# Editing a minibinder against a bacterial acylphosphatase

The target was an acylphosphatase from Gammaproteobacteria: MSAACFKAWVYGRVQGVGFRYSTRAEARALDVLGYARNLEDGSVEVLAWGEAEKVEALIAWLKAGGPRSARVDSVRVEPHQPSSPPRGFTTG

The starting design was a 66-residue minibinder: DAVRLLVEARVGEGRYKIRLFRFSDGRYYVVLLEVRDGRPYFVFVYPARSEREARRVLEAIRRLLQ

Here is the predicted structure of the unmutated complex.
Amino acid sequence: MSAACFKAWVYGRVQGVGFRYSTRAEARALDVLGYARNLEDGSVEVLAWGEAEKVEALIAWLKAGGPRSARVDSVRVEPHQPSSPPRGFTTG
Amino acid sequence: DAVRLLVEARVGEGRYKIRLFRFSDGRYYVVLLEVRDGRPYFVFVYPARSEREARRVLEAIRRLLQ
Repeated sequence: MSAACFKAWVYGRVQGVGFRYSTRAEARALDVLGYARNLEDGSVEVLAWGEAEKVEALIAWLKAGGPRSARVDSVRVEPHQPSSPPRGFTTG
Repeated sequence: DAVRLLVEARVGEGRYKIRLFRFSDGRYYVVLLEVRDGRPYFVFVYPARSEREARRVLEAIRRLLQ
């Protein structure tokens, strides 16, 4: 099986700085599905599903700081098993 | 093409996966994952300033986890 899924929580100055939209652009360029969603605690939750190497690359990009407009202080990542594949990459 | 996989390896009798990525913006990342019960877990991501540095880090990890 070549598909992988991770859920990540991104902490730092990551809301209101274009982080979700930059993450969507990066994900779409990698053919990675999922979402980037603001949480009430100020973090961004990212679900990433796709070919294992592509998903791993997206997560590595987040852990290394993501877009220049954001300040990523930490990223918590866990493997995940969604009930069904996402249809695209959305923001919320 | 936002990313290129330059190197991939399994080490420690398959317990670990190492990847070297080059992103279209010129940045390099060495990624170490541990496979537990068939599931990959991120151990770390090392942002390298050059391909040479990335390859040196990757080789050091391979030696350590041999």

The binder laid its strands across the target's helices, meeting nonpolar side chains such as L30, A57, I59 and A60 alongside the acidic E53 and E56. It also reached F6, V77 and P79 on the target's strands.

Every structure and binding outcome here was computed, not measured. Each mutant was made from the best design so far, the incumbent, and compared with it. Edits always name binder residues.

## 1. Mutant F42L

F42L sharply lowered the binder's predicted affinity. F42 had nestled among target F6, E56, I59 and V77, whereas the mutant could not be placed reliably. Leucine is also hydrophobic, but probably could not fill this patch as a broad aromatic ring did.

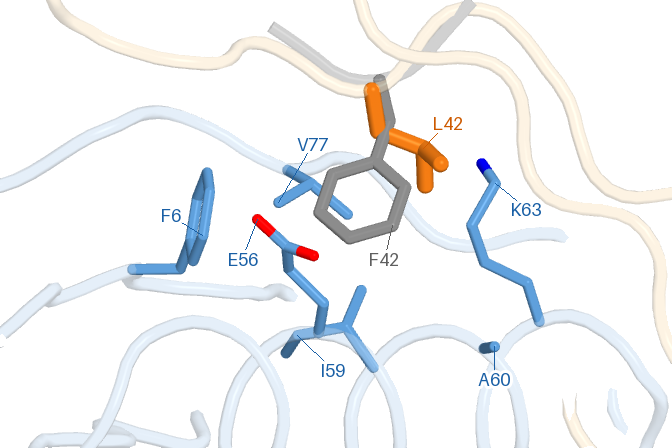
F42L laid onto the earlier pose, with the old side chain gray, the new one orange, and target residues including F6, I59 and V77 blue. Each close-up shows one of several predicted models, with close polar atoms joined by dashes; the text goes by what most predictions agree on, which may be fewer bonds.

## 2. Mutant K17R, P40E

With K17R and P40E, predicted binding was far weaker than the incumbent's. K17 had formed a salt bridge with target E56, and P40 had touched target F6. No trustworthy pose emerged. A charge beside that ring may have been costly, but the edits were not separated on this incumbent.

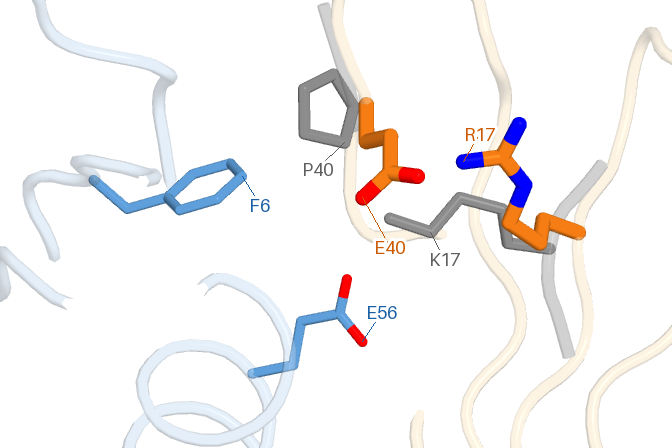
P40E and K17R with target F6 and E56.

## 3. Mutant Y41L

For Y41L, the affinity prediction went steeply down. Y41 had rested against target P79, and the mutant's placement was uncertain. Aromatic rings often stack well on proline, an interaction leucine presumably could not reproduce.

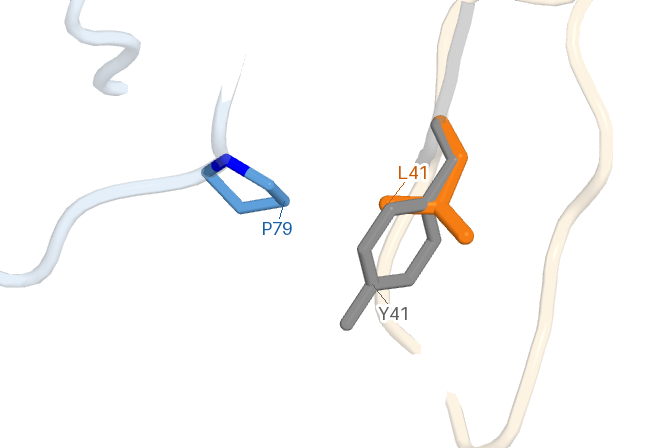
Y41L beside target P79.

## 4. Mutant S50D

Introduced into the incumbent, S50D produced a large gain in predicted binding and was carried forward. Neither residue at this loop position contacted the target steadily. Elsewhere, binder R27 gained a salt bridge to target E26, binder Y29 met target A60, and binder F23 left target W61. The effect appeared indirect, and the contacts did not reveal its route.

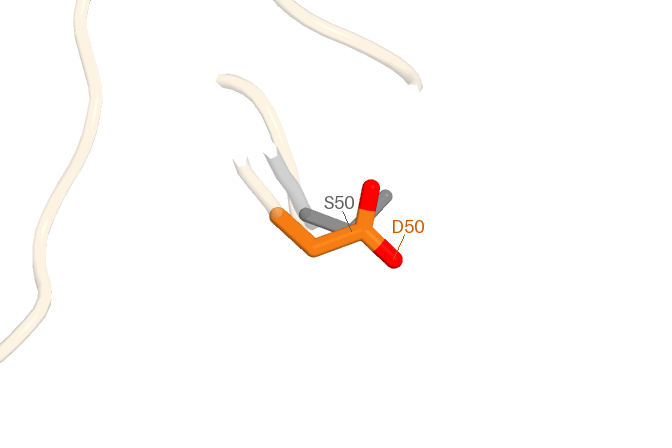
S50D, with no target residue close enough to draw.

## 5. Mutant K17R

After K17R, predicted affinity was much lower. Arginine preserved lysine's salt bridge to target E56, but the contact changes that accompanied S50D reversed: binder R27 and Y29 lost target E26 and A60, respectively, while binder F23 regained target W61. Keeping a local interaction did not guarantee keeping the wider interface.

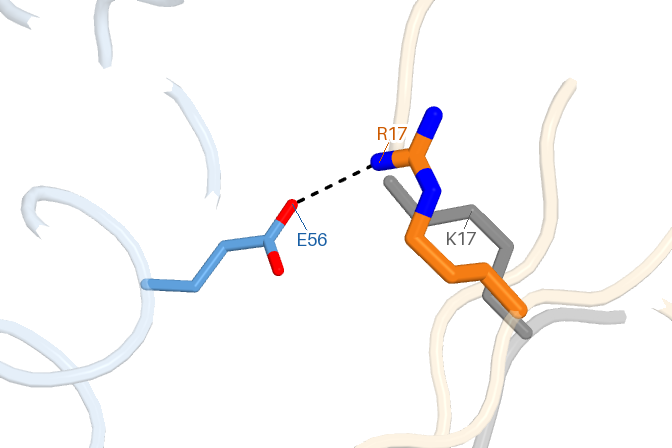
K17R beside target E56.

## 6. Mutant F21L

F21L left predicted affinity about unchanged. Leucine retained the ring's contacts with target E56 and A57, though not E53, so aromatic character seemed dispensable at this second-strand position. Binder F42 gained target K63, and binder K17 lost its bridge to target E56. The edit was not kept.

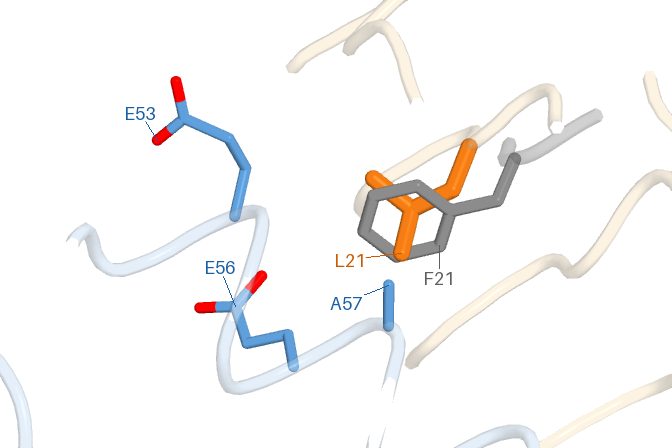
F21L with target E53, E56 and A57.

## 7. Mutant L33F

Modelled binding for L33F was far weaker than the incumbent's. L33, on the third strand, had leaned against target E56, and the mutant yielded no dependable pose. The larger ring may have crowded this part of the interface.

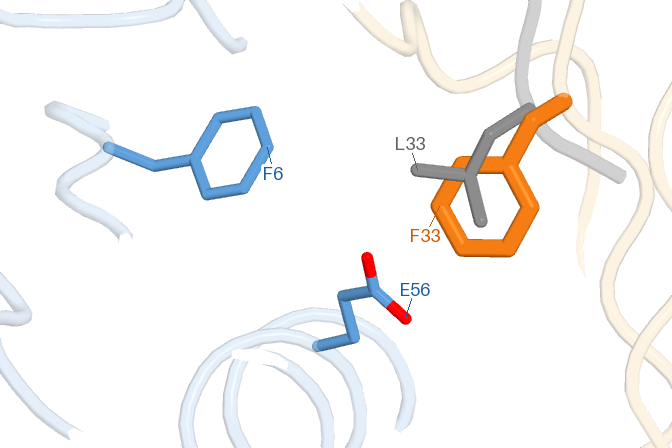
L33F with target F6 and E56.

## 8. Mutant R19K

For R19K, the affinity prediction went up, making this the incumbent. On the second strand, lysine kept arginine's salt bridge to target E56 and also packed against that residue, suggesting that the slimmer side chain fitted better. Binder L5, F23 and F42 gained target E53, L30 and K63, respectively, while binder K17 lost its bridge to target E56.

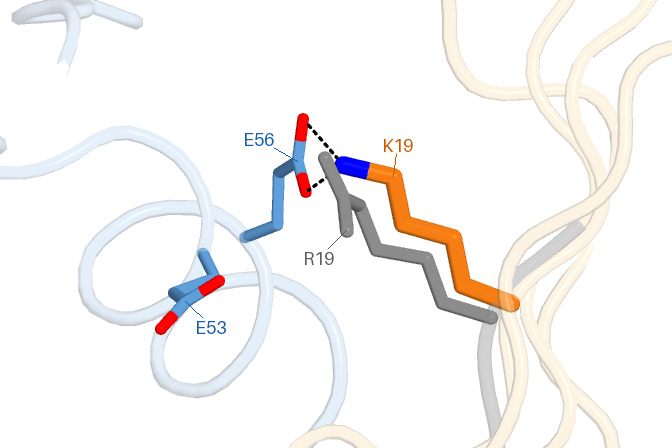
R19K with target E53 and E56.

## 9. Mutant A2V, Y29I

Introduced together, A2V and Y29I produced a loss in predicted binding. Valine only grazed target A29, which alanine had contacted. On the third strand, isoleucine retained target W61 and A64 but lost A60, perhaps lacking tyrosine's reach. Binder V3, L5 and K19 also lost packing, and gains including a hydrogen bond from binder S24 to target E26 apparently did not compensate. Neither edit could be blamed alone.

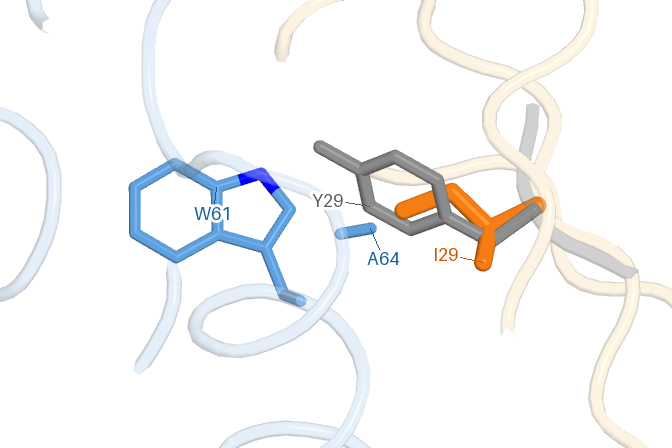
Y29I with target W61 and A64, the old binder laid onto the new pose.

## 10. Mutant F21L

After F21L, now alongside K19, predicted affinity was again about the same. Leucine still contacted target E56 and A57 and missed E53, while binder A2 lost target A29. The smaller side chain was tolerated without clear benefit, and the incumbent stayed.

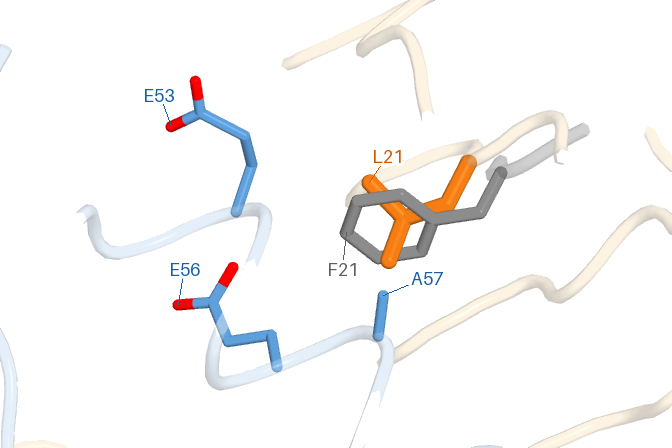
F21L beside target E53, E56 and A57.

## 11. Mutant Y41R

Y41R greatly lowered predicted affinity. Tyrosine had lain against target P79, and the arginine mutant had no convincing placement. Both an aliphatic and a charged replacement had now fared badly, strengthening the inference that the ring mattered.

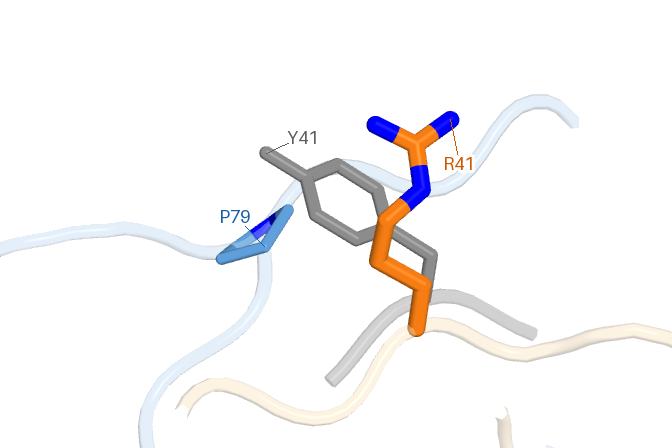
Y41R beside target P79.

## 12. Mutant L5K, F42L

Computed binding for L5K with F42L was far weaker than the incumbent's. L5 had touched target E53, and F42 had contacted target F6, E56, I59, K63 and V77. The mutant's pose was unresolved. F42L alone had been very damaging earlier, so this result said little about L5K.

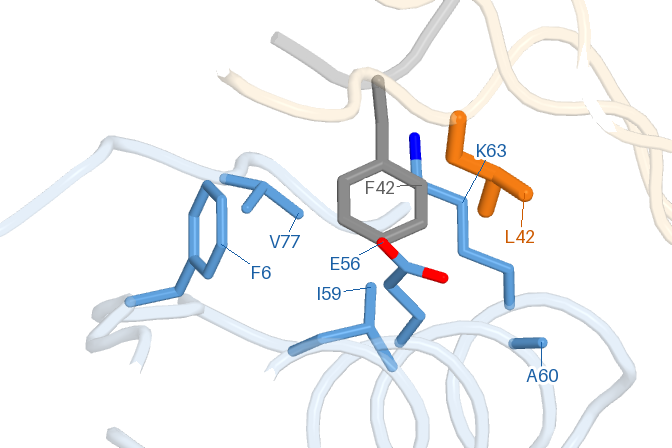
F42L among target F6, E56, I59, A60, K63 and V77.

## 13. Mutant L5Y

For L5Y, the affinity prediction fell a long way. Tyrosine contacted target E53 from the first strand, just as leucine had. Its bulk may have been awkward, but the contacts did not explain the loss.

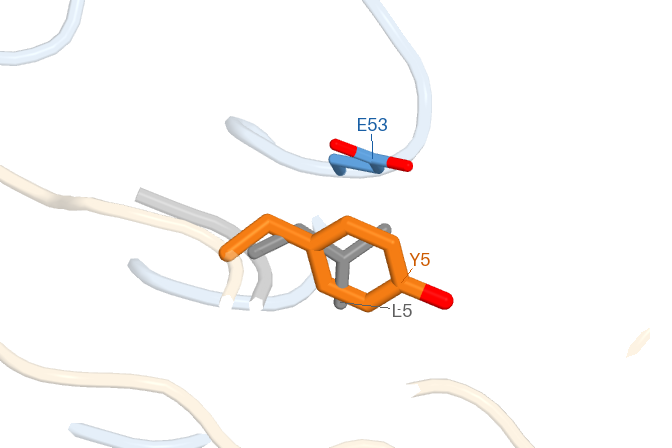
L5Y beside target E53.

## 14. Mutant K17R, F23L

Introduced into the incumbent, K17R and F23L produced a gain in predicted binding, and both were kept. Neither lysine nor arginine at binder position 17 contacted the target steadily, while L23 retained target L30 and gave up A57. Binder V3 exchanged target L30 for E53, and binder A2 and Y29 lost target A29 and A64, respectively.

K17R may have become tolerable because that position no longer bridged to target E56, but neither second-strand edit could be credited separately.

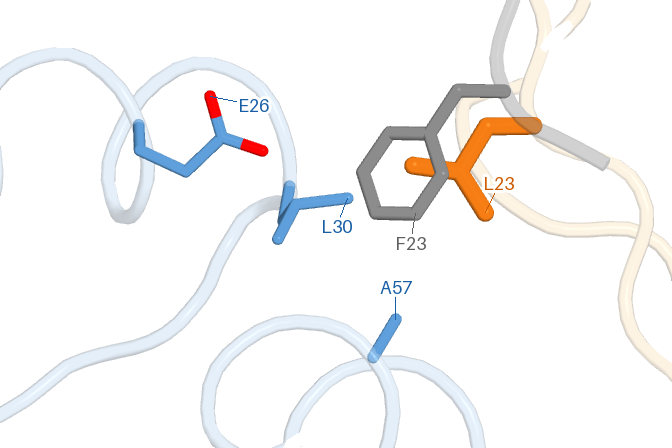
F23L with target E26, L30 and A57.

## 15. Mutant D1S, Y28R

After D1S and Y28R, predicted affinity was far lower. Neither original residue had a steady target contact, nor did R28, and S1 merely brushed target A29 and L30. Binder A2 lost target L30, binder V3 switched from target E53 to L30, and binder Y29 traded target W61 for A64. These rearrangements did not single out either edit.

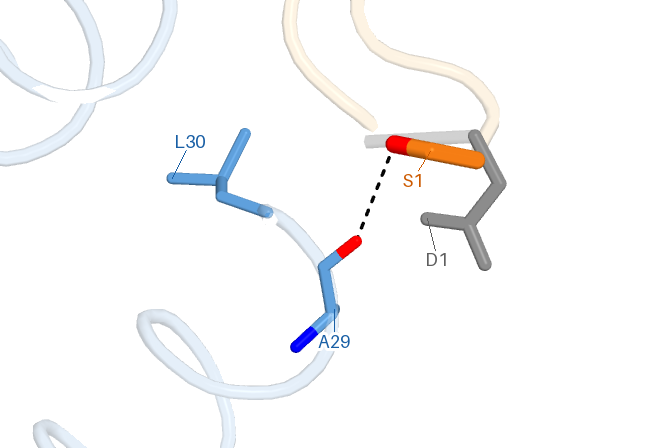
D1S with target A29 and L30, the old binder laid onto the new pose.

## 16. Mutant R39Q

R39Q kept predicted affinity roughly level and was not adopted. Glutamine rested on target P79 as arginine had, suggesting that this fourth-strand contact did not need a positive charge.

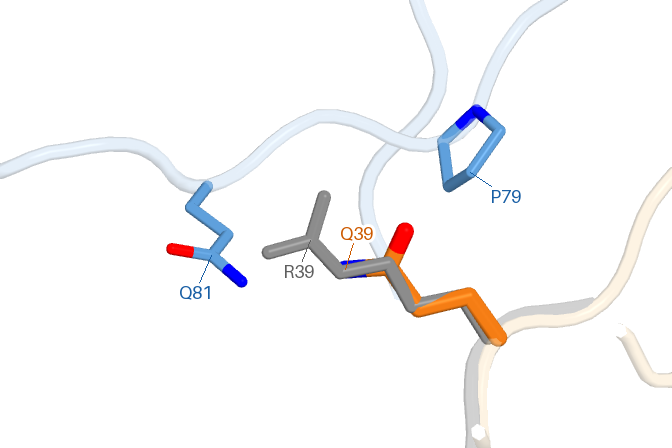
R39Q with target P79 and Q81.

## 17. Mutant Y28R

Predicted binding for Y28R alone was far weaker than the incumbent's. Neither side chain touched the target steadily, yet the pose shifted. Neighbouring side chains on a strand point opposite ways, so Y28 may have supported the fold behind binder R27 and Y29. This edit could also have accounted for the loss in mutant 15.

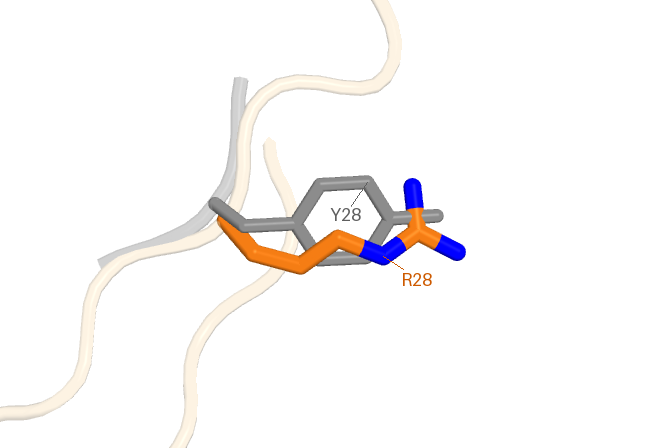
Y28R, the old binder laid onto the new pose, with no target residue near enough to draw.

## The best design and what this target wanted

The best design was mutant 14, carrying S50D, R19K, K17R and F23L: DAVRLLVEARVGEGRYRIKLFRLSDGRYYVVLLEVRDGRPYFVFVYPARDEREARRVLEAIRRLLQ

Its predicted binding was far better than the starting design's, and its interface was modelled with confidence.

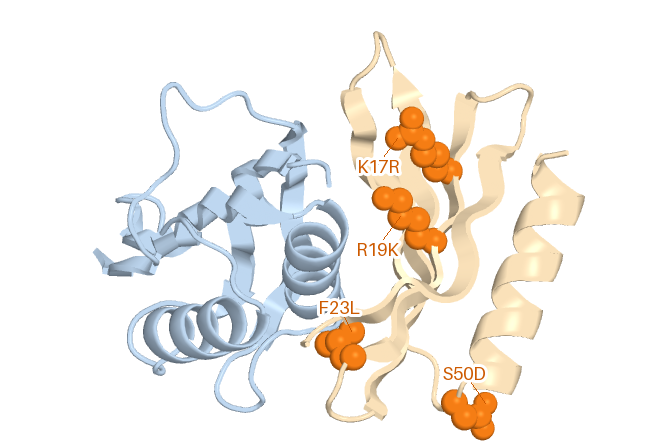
The final complex, with the target pale blue, the binder pale orange, and side chains that differ from the start as orange spheres.

The predictions favored aromatic side chains on the binder's fourth strand: F42 in the patch around target F6, I59 and V77, and Y41 against target P79. At binder position 19 they preferred lysine, which ended up bridging target E53 and E56. The best design also paired binder R27 with target E26, binder Y29 with target A60 and W61, and binder L23 with target L30, although none of these was tested alone. Binder position 21 accepted phenylalanine or leucine, and position 39 arginine or glutamine.

The predictions argued against removing the rings at binder positions 41 and 42, or swapping the leucines at 5 and 33 for bulkier aromatics. Arginine at 17 depended on its context. Away from direct contact, they strongly favored aspartate over serine at 50 and tyrosine over arginine at 28, so the residues behind the interface deserved as much care as those within it.